The surface covered by this nanobody was built mainly from β-strands of its target, a BrnT family toxin from Rhizobium, together with the neighboring loops. It offered a strand edge for backbone pairing, a patch of hydrophobic side chains and several charged residues.

Target sequence: MKIGGFDWDNGNWPKCGKHGLSKSQIESIFDGDVRVLDDSSDRDEEHRYRGIGKDGDDRYTFIVFCLRRKNRLTLLRPVSARYMHAKEVRHLEQQKA

Starting nanobody sequence: EVQLVESGGGVVQPGGSLRLSCAASGSTDNILAMAWYRQAPGKQRELVALIIGERSFSSADSVKGRFTISRVNAKDTVYLQMNSLRPEDTALYYCYMRLYRDGEQLQYWGQGTLVTVSS

The predicted pose of the binder on its target:
């Protein structure tokens, strides 16, 4: 990972893990290819990104994250993460064909 | 104040390639992210590619495997390499920057550079 790391505090954890992913599983998503979807939340506050990626066990996930600046480093701040439902995975894989 | 200047757009045949450039000038300390967006006539503006630090991301489906964002180290210049161009890639391409200043995140947009892919 060439970013400065991840930003975790009481504001996003354990909330980000409520759908069953651990911190390490969430972080592992960013070890692979993450495709970013446009996020319509374009306010003066934190800009959020939606992504599709896979965890360390090759399972498809949706992740929402934003960016934080600490000690001159840019950190990824996960906001929510969940595994994709079987129907969603089938739809995604049909688009690849 | 920050100014973003895009270049590299033009007319190209299907299957061709273009490389877009975006140069940032002004007070560009504390860059959080740089990106390329595009807007085709009659469509909503969409994210094409994003770079955070040295880590790049592509959009989910529309440009899969064909477009690559990159950044020159120690410079505030970002590129979009566009390969295997298709007519549906015709759009106005915008450079985007988000930076942190005085406790706030600020965003800047370029004027856009036109890419036309025609047979």
């Amino acid at each position: 990972m060439k970013i400065g790391g991840f930003d975790w505090d009481n504001g996003n954890w354990p909330k980000c893990g409520k759908h069953g992913l651990s911190k390490s599983q969430i972080e592992s998503i960013f070890d692979g290819d993450v495709r970013v979807l446009d996020d319509s939340s374009d306010r003066d506050e934190e800009h959020r990104y939606r992504g599709i990626g896979k965890d360390g066990d090759d399972r498809y996930t949706f992740i929402v994250f934003c960016l934080r600046r600490k000690n001159r480093l840019t950190l990824l701040r996960p906001v929510s993460a969940r595994y994709m439902h079987a129907k969603e995975v089938r739809h995604l894989e049909q688009q690849k064909a | 104040e920050v100014q973003l200047v895009e270049s590299g757009g033009g007319v190209v045949q299907p299957g061709g390639s273009l490389r877009l450039s975006c140069a940032a000038s002004g007070s560009t300390d504390n860059i959080l992210a740089m990106a390329w967006y595009r807007q085709a006539p009659g469509k909503q503006r969409e994210l094409v590619a994003l770079i955070i630090g040295e880590r790049s991301f592509s959009s989910a489906d529309s440009v899969k495997g064909r477009f690559t964002i990159s950044r020159v180290n120690a410079k505030d210049t970002v590129y979009l390499q566009m390969n295997s161009l298709r007519p549906e890639d015709t759009a106005l391409y915008y450079c985007y920057m988000r930076l942190y200043r005085d406790g706030e995140q600020l965003q800047y947009w370029g004027q856009g550079t036109l890419v036309t892919v025609s047979s």

Every structure and outcome described here was computed, and none was measured in an experiment. Residues are numbered sequentially along each chain, not by an antibody scheme.

In the starting model, the binder's CDR2 and nearby framework paired with the backbone of target V36 and lay against target I3, V34, Y49 and L67. CDR1 met target R69, while CDR3 reached target H47, L67 and R69. Each mutant was made from, and compared with, the best design so far, called the reference. All mutations were in the binder.

The first mutation, Y100D, replaced a CDR3 tyrosine that rested against target R69. Checked in silico, it looked like an upgrade for binding, and the mutant became the reference. The aspartate still touched target R69, and binder L32 gained contact with target L67. A negative charge beside an arginine was a plausible advantage, although no salt bridge appeared in the model.

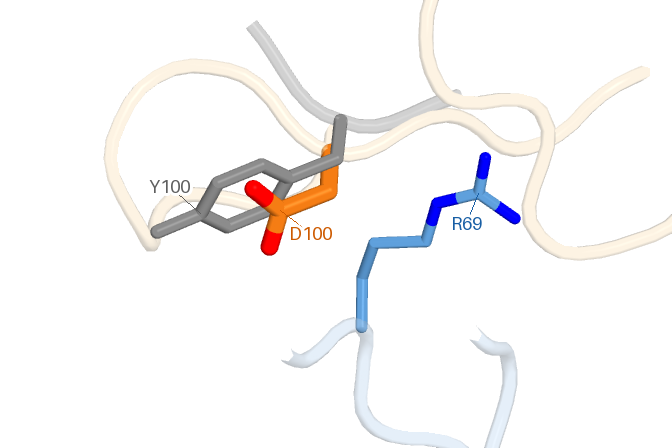
Y100D beside target R69, with the old side chain in gray, the new one in orange and the target residue in blue. Each close-up shows one of several predicted models, with close polar atoms joined by dashes; the description keeps to bonds found in a majority of the models.

I52V shortened a CDR2 isoleucine that lay against target I3 and L67. Introduced into this binder, it was predicted to be neutral for binding, and the reference stayed as it was. Valine kept the contact with target L67 and lost the one with I3, which suggested that the latter contributed little.

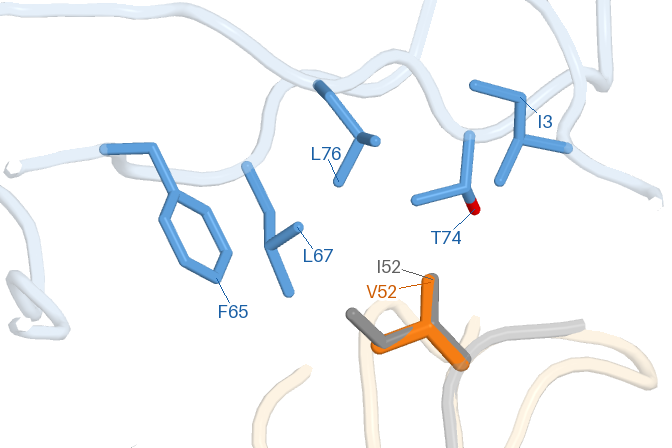
I52V among target I3, F65, L67, T74 and L76.

N30G removed a CDR1 side chain that only grazed target R69 in the reference. Predicted binding by the mutant resembled that of the reference, so the asparagine was retained. Glycine brushed the same arginine, and there had apparently been little to lose.

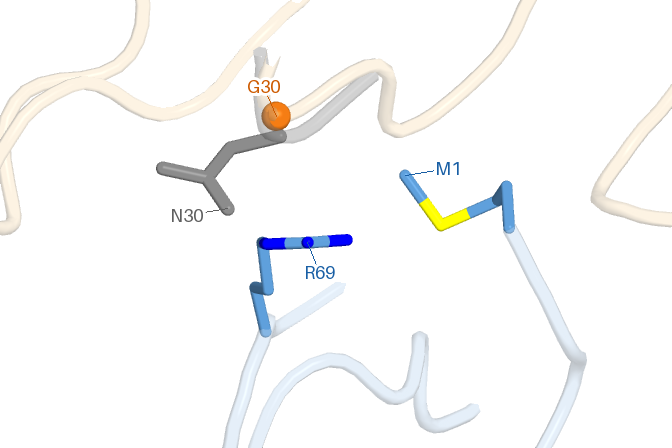
N30G with target M1 and R69.

Q107H changed a CDR3 glutamine that had no stable contact with the target. The computed affinity showed no real departure from the reference, and the mutation was not kept. Histidine came just within reach of target D42 and R43, probably too loosely to matter.

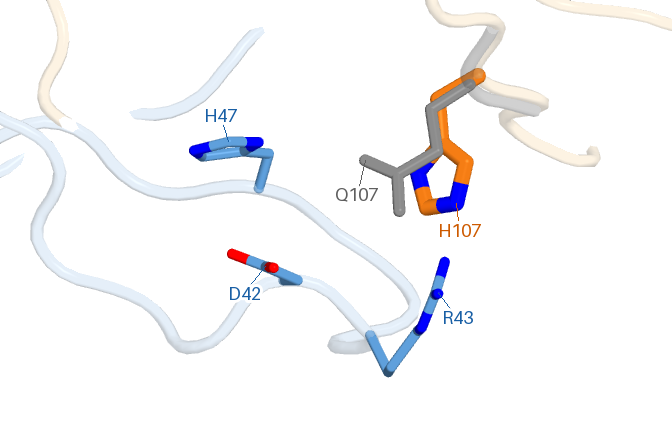
Q107H with target D42, R43 and H47.

L50K put a lysine in place of a CDR2 leucine that packed against target V36 and Y49. In silico, this looked like a severe downgrade for binding, and it was discarded. The mutant could not be placed on the target with confidence, so its contacts were unknown. A likely cause was the cost of pushing a charged group against a valine and an aromatic ring, where leucine had supplied a nonpolar surface.

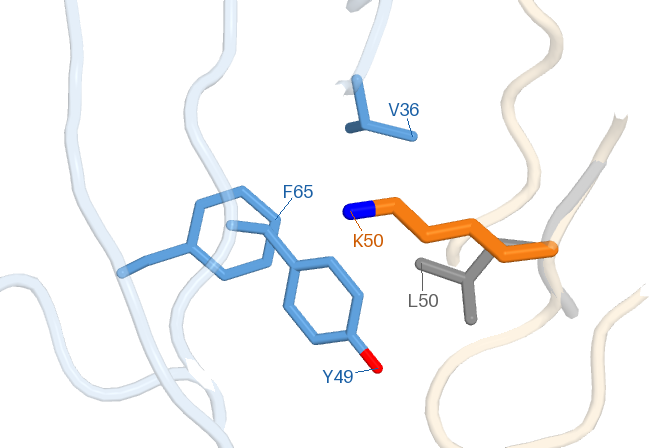
L50K, laid onto the pose of the reference, with target V36, Y49 and F65.

L32Y enlarged a CDR1 leucine that sat against target L67 and R69. The change was a predicted setback for binding, and leucine stayed. Tyrosine kept both partners and added target M1, while binder Y37 and R98 gained hydrogen bonds to target D39 and Y49, respectively. However, binder L50 left target V36, and binder Q105 lost its hydrogen bond to the backbone of target L67. The bulky ring may have bought new contacts at the expense of better ones.

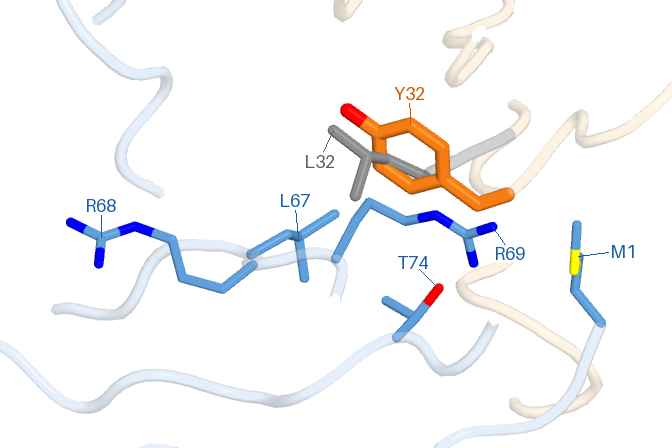
L32Y with target M1, L67, R68, R69 and T74.

G53E added an acidic side chain at a CDR2 glycine that made no lasting contact with the target. Modelled binding surpassed that of the reference, and this mutant, which also carried Y100D, took its place. The glutamate formed a salt bridge with target R69, hydrogen-bonded to both the side chain and backbone of target T74, and packed against target I3 and T74. The backbones of binder I31 and L32 also gained hydrogen bonds to that threonine. The carboxylate seemed to suit this polar site and perhaps helped to seat CDR1.

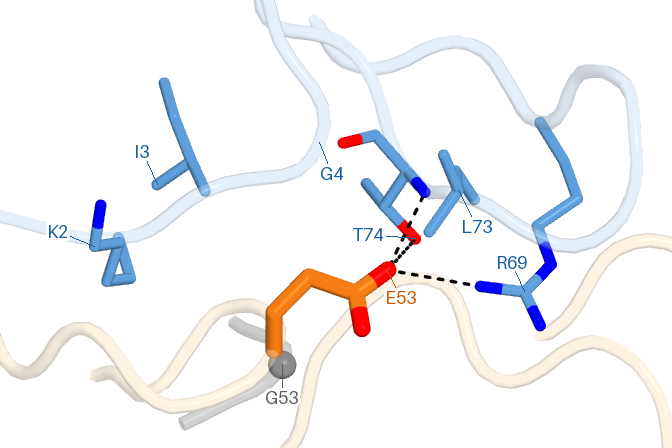
G53E with target K2, I3, G4, R69, L73 and T74.

E53L then exchanged that glutamate, with its bonds to target R69 and T74, for a nonpolar residue of similar size. Predicted affinity declined steeply from the reference, which kept its glutamate. Leucine touched target K2 and T74 but made none of the polar bonds, and the backbone of binder I31 lost its hydrogen bonds to target R69 and T74. Filling the space was apparently no substitute for charge and hydrogen bonding.

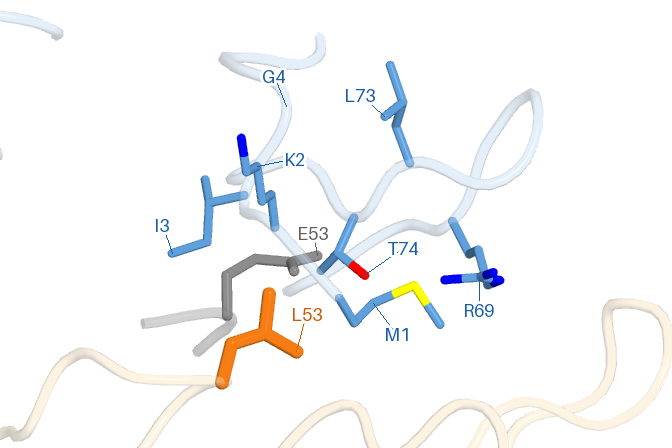
E53L with target K2, I3, R69, T74 and their neighbors.

R55L replaced a CDR2 arginine that lay along target K2 and I3 and hydrogen-bonded to the backbone of target F30 and G32. When checked computationally, it looked like a major downgrade for binding and was dropped. Leucine preserved the packing but not the hydrogen bonds. Binder L32 also lost its bond to target T74, and binder Y37 parted from target D38. The arginine's value probably lay in its polar tip, a good donor to backbone carbonyls.

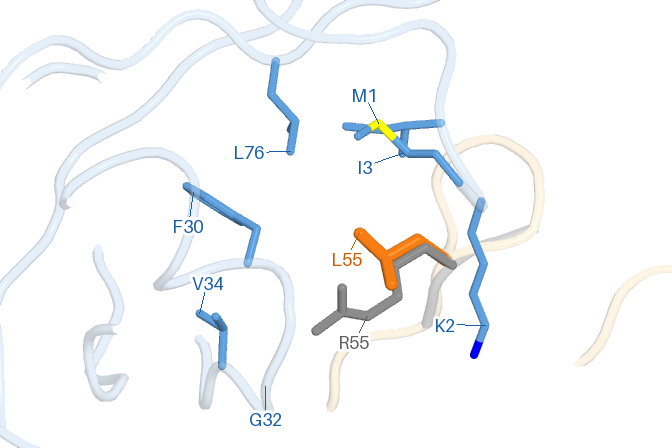
R55L with target residues including K2, I3, F30 and G32.

Q107N shortened the CDR3 glutamine, which still had no steady partner on the target. In this binder it was a neutral change for predicted binding and was not adopted. Asparagine found no partner either, although binder Q105 gained contact with target E46. As with histidine, the position seemed too peripheral to have much effect.

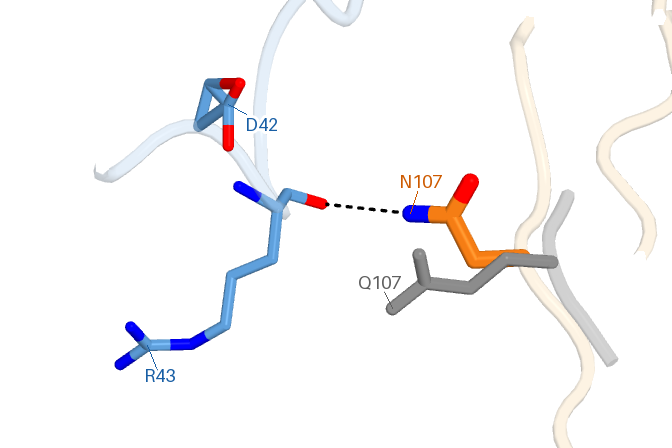
Q107N with target D42 and R43.

N30G was tried again, now in a reference where the asparagine both touched and hydrogen-bonded to target R69. The mutant's computed binding was much like that of the reference, which remained in place. Glycine barely reached the arginine, and binder L32 lost its bond to target T74, while binder L47, L50 and I52 gained packing on target Y49, V36 and I3, respectively. Either these changes offset one another or the lost bonds were worth little.

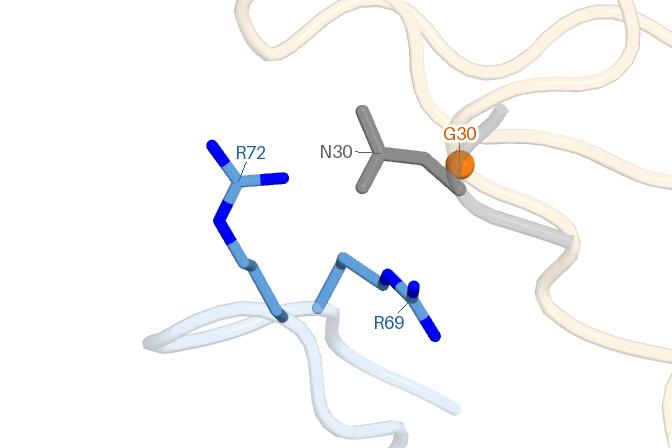
N30G with target R69 and R72.

S59L enlarged a CDR2 serine that lightly touched target R35, V36 and L37. Expected affinity fell far below that of the reference, and serine was kept. Leucine grazed only target R35, and over in CDR1 the binder lost backbone hydrogen bonds from I31 to target R69 and T74, and from L32 to target T74. The local contacts did not explain so large a drop, though extra bulk beside the paired strand might have disturbed the wider fit.

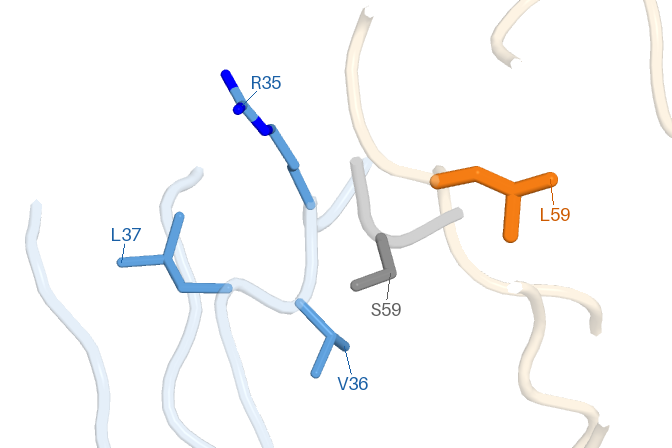
S59L with target R35, V36 and L37.

L50F placed an aromatic ring at the CDR2 leucine, which in this reference touched target Y49. The in silico check pointed to a downgrade for binding, and the mutation was set aside. Phenylalanine reached both target V36 and Y49, and new contacts appeared elsewhere, but binder Y37 lost target D38 and binder L32 lost its bond to target T74. Together with the lysine mutant, this suggested that the site needed a side chain both nonpolar and moderate in size.

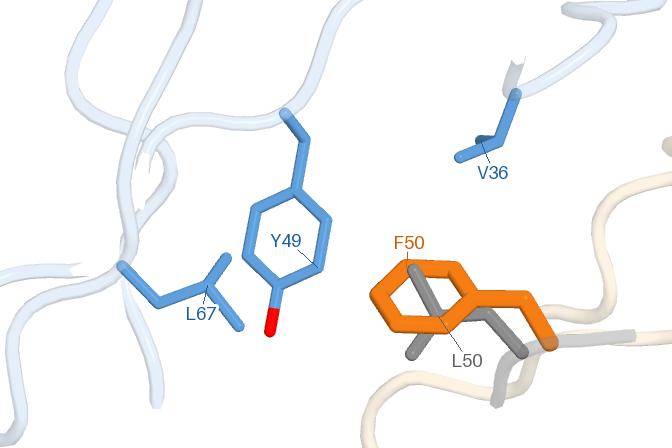
L50F with target V36, Y49 and L67.

L32G stripped the side chain from the CDR1 leucine, which now packed against target L67, R68 and R69 while its backbone bonded to target T74. Once introduced, it was a setback for modelled binding and went no further. Glycine only skimmed target T74. Despite some new framework contacts, binder I31 lost its backbone bonds to target R69 and T74, and binder R98 lost its hydrogen bond to target H47. Leucine seemed to fit a space that tyrosine crowded and glycine left empty.

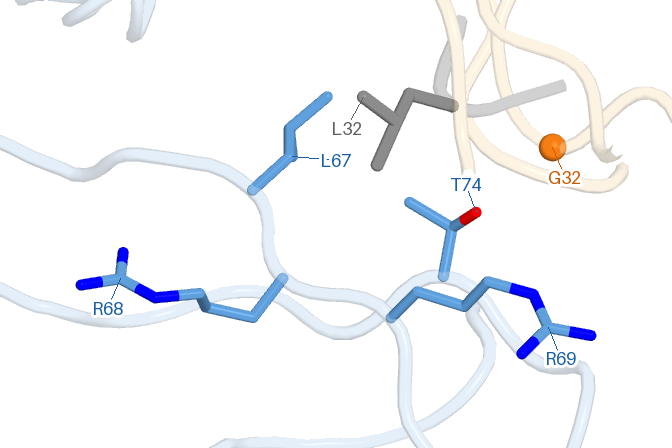
L32G with target L67, R68, R69 and T74.

S58L changed a CDR2 serine whose backbone was hydrogen-bonded to that of target V36. Predicted binding by this mutant exceeded that of the reference, so S58L was carried forward with Y100D and G53E. The backbone bond persisted and no new contact appeared, leaving the gain unexplained by the contacts. Leucine may have favored the local strand conformation, but that was only a conjecture.

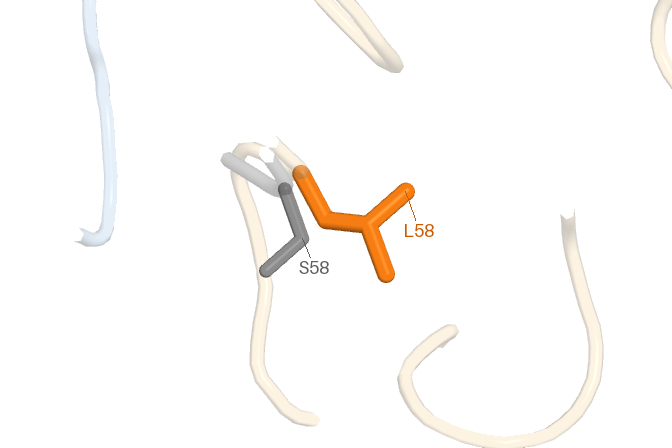
S58L, with no target residue close enough to be drawn.

E53S put a small polar residue in place of the glutamate, which held its salt bridge to target R69, hydrogen-bonded to target T74 and packed against target L73 and T74. The affinity prediction was a sharp decline from the reference, and glutamate stayed. Serine made no stable contact, and the binder shifted on the target, its Y37 moving from target D38 to D39. Serine was presumably too short, and like glycine and leucine it lacked the charge to pair with the arginine.

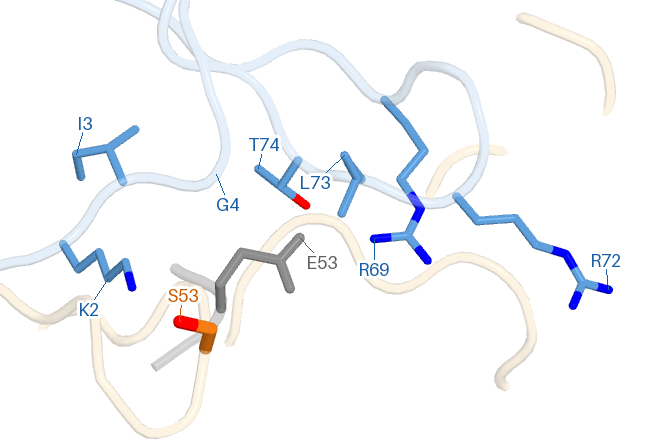
E53S with target R69, L73, T74 and nearby residues.

N30G was also tested in the reference carrying S58L, where the asparagine rested on target R69 without a hydrogen bond. Checked in silico, it looked like a wash for binding and was not kept. Glycine again made only glancing contact with the arginine, supporting the view that this side chain added little.

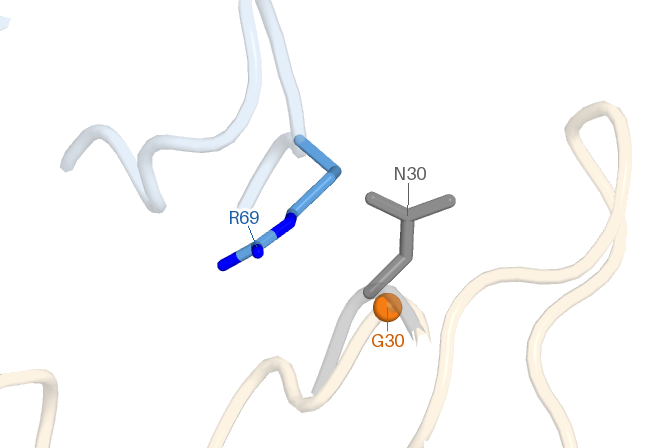
N30G beside target R69.

A33V enlarged a CDR1 alanine that just reached target L67. Placed in this binder, it was computed to be neutral for binding, and the reference was unchanged. Valine packed against target L67, binder L50 and R55 gained contact with target V36 and M1, respectively, and binder E54 formed a backbone bond with target K2. The added contacts brought no evident benefit, for reasons the model did not reveal.

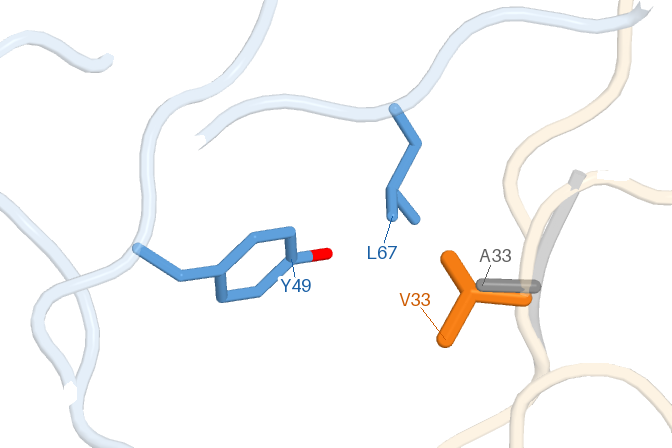
A33V with target Y49 and L67.

The best design overall combined Y100D, G53E and S58L. It was predicted to bind far better than the starting nanobody, and its interface was modelled with confidence.

Final nanobody sequence: EVQLVESGGGVVQPGGSLRLSCAASGSTDNILAMAWYRQAPGKQRELVALIIEERSFLSADSVKGRFTISRVNAKDTVYLQMNSLRPEDTALYYCYMRLDRDGEQLQYWGQGTLVTVSS

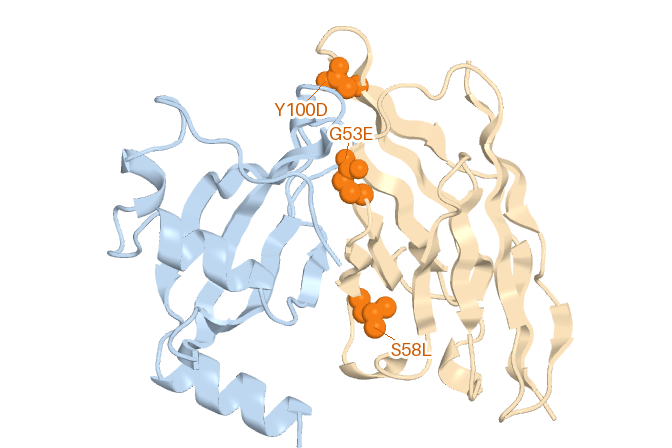
The whole final complex, with the target in pale blue, the binder in pale orange and the side chains that differ from the start as orange spheres.

Against this target, the predictions favored a binder that engaged target R69 and T74 with acidic and hydrogen-bonding groups. Glutamate at binder position 53 reached both, the CDR1 backbone added hydrogen bonds, and aspartate was preferred to tyrosine at position 100 beside the same arginine. They also favored arginine at binder position 55, bonded to the backbone of target F30 and G32, and leucines at positions 32 and 50, against target L67 and Y49, respectively. Where the binder paired with the backbone of target V36, leucine was preferred at position 58 and the small serine at 59.

Binder positions 30, 33, 52 and 107 tolerated the substitutions tried but gained nothing from them. The changes to avoid, according to the predictions, were losing the carboxylate at 53 or the arginine's polar tip at 55, placing a positive charge or an aromatic ring at 50, making 32 much larger or smaller, and adding bulk at 59.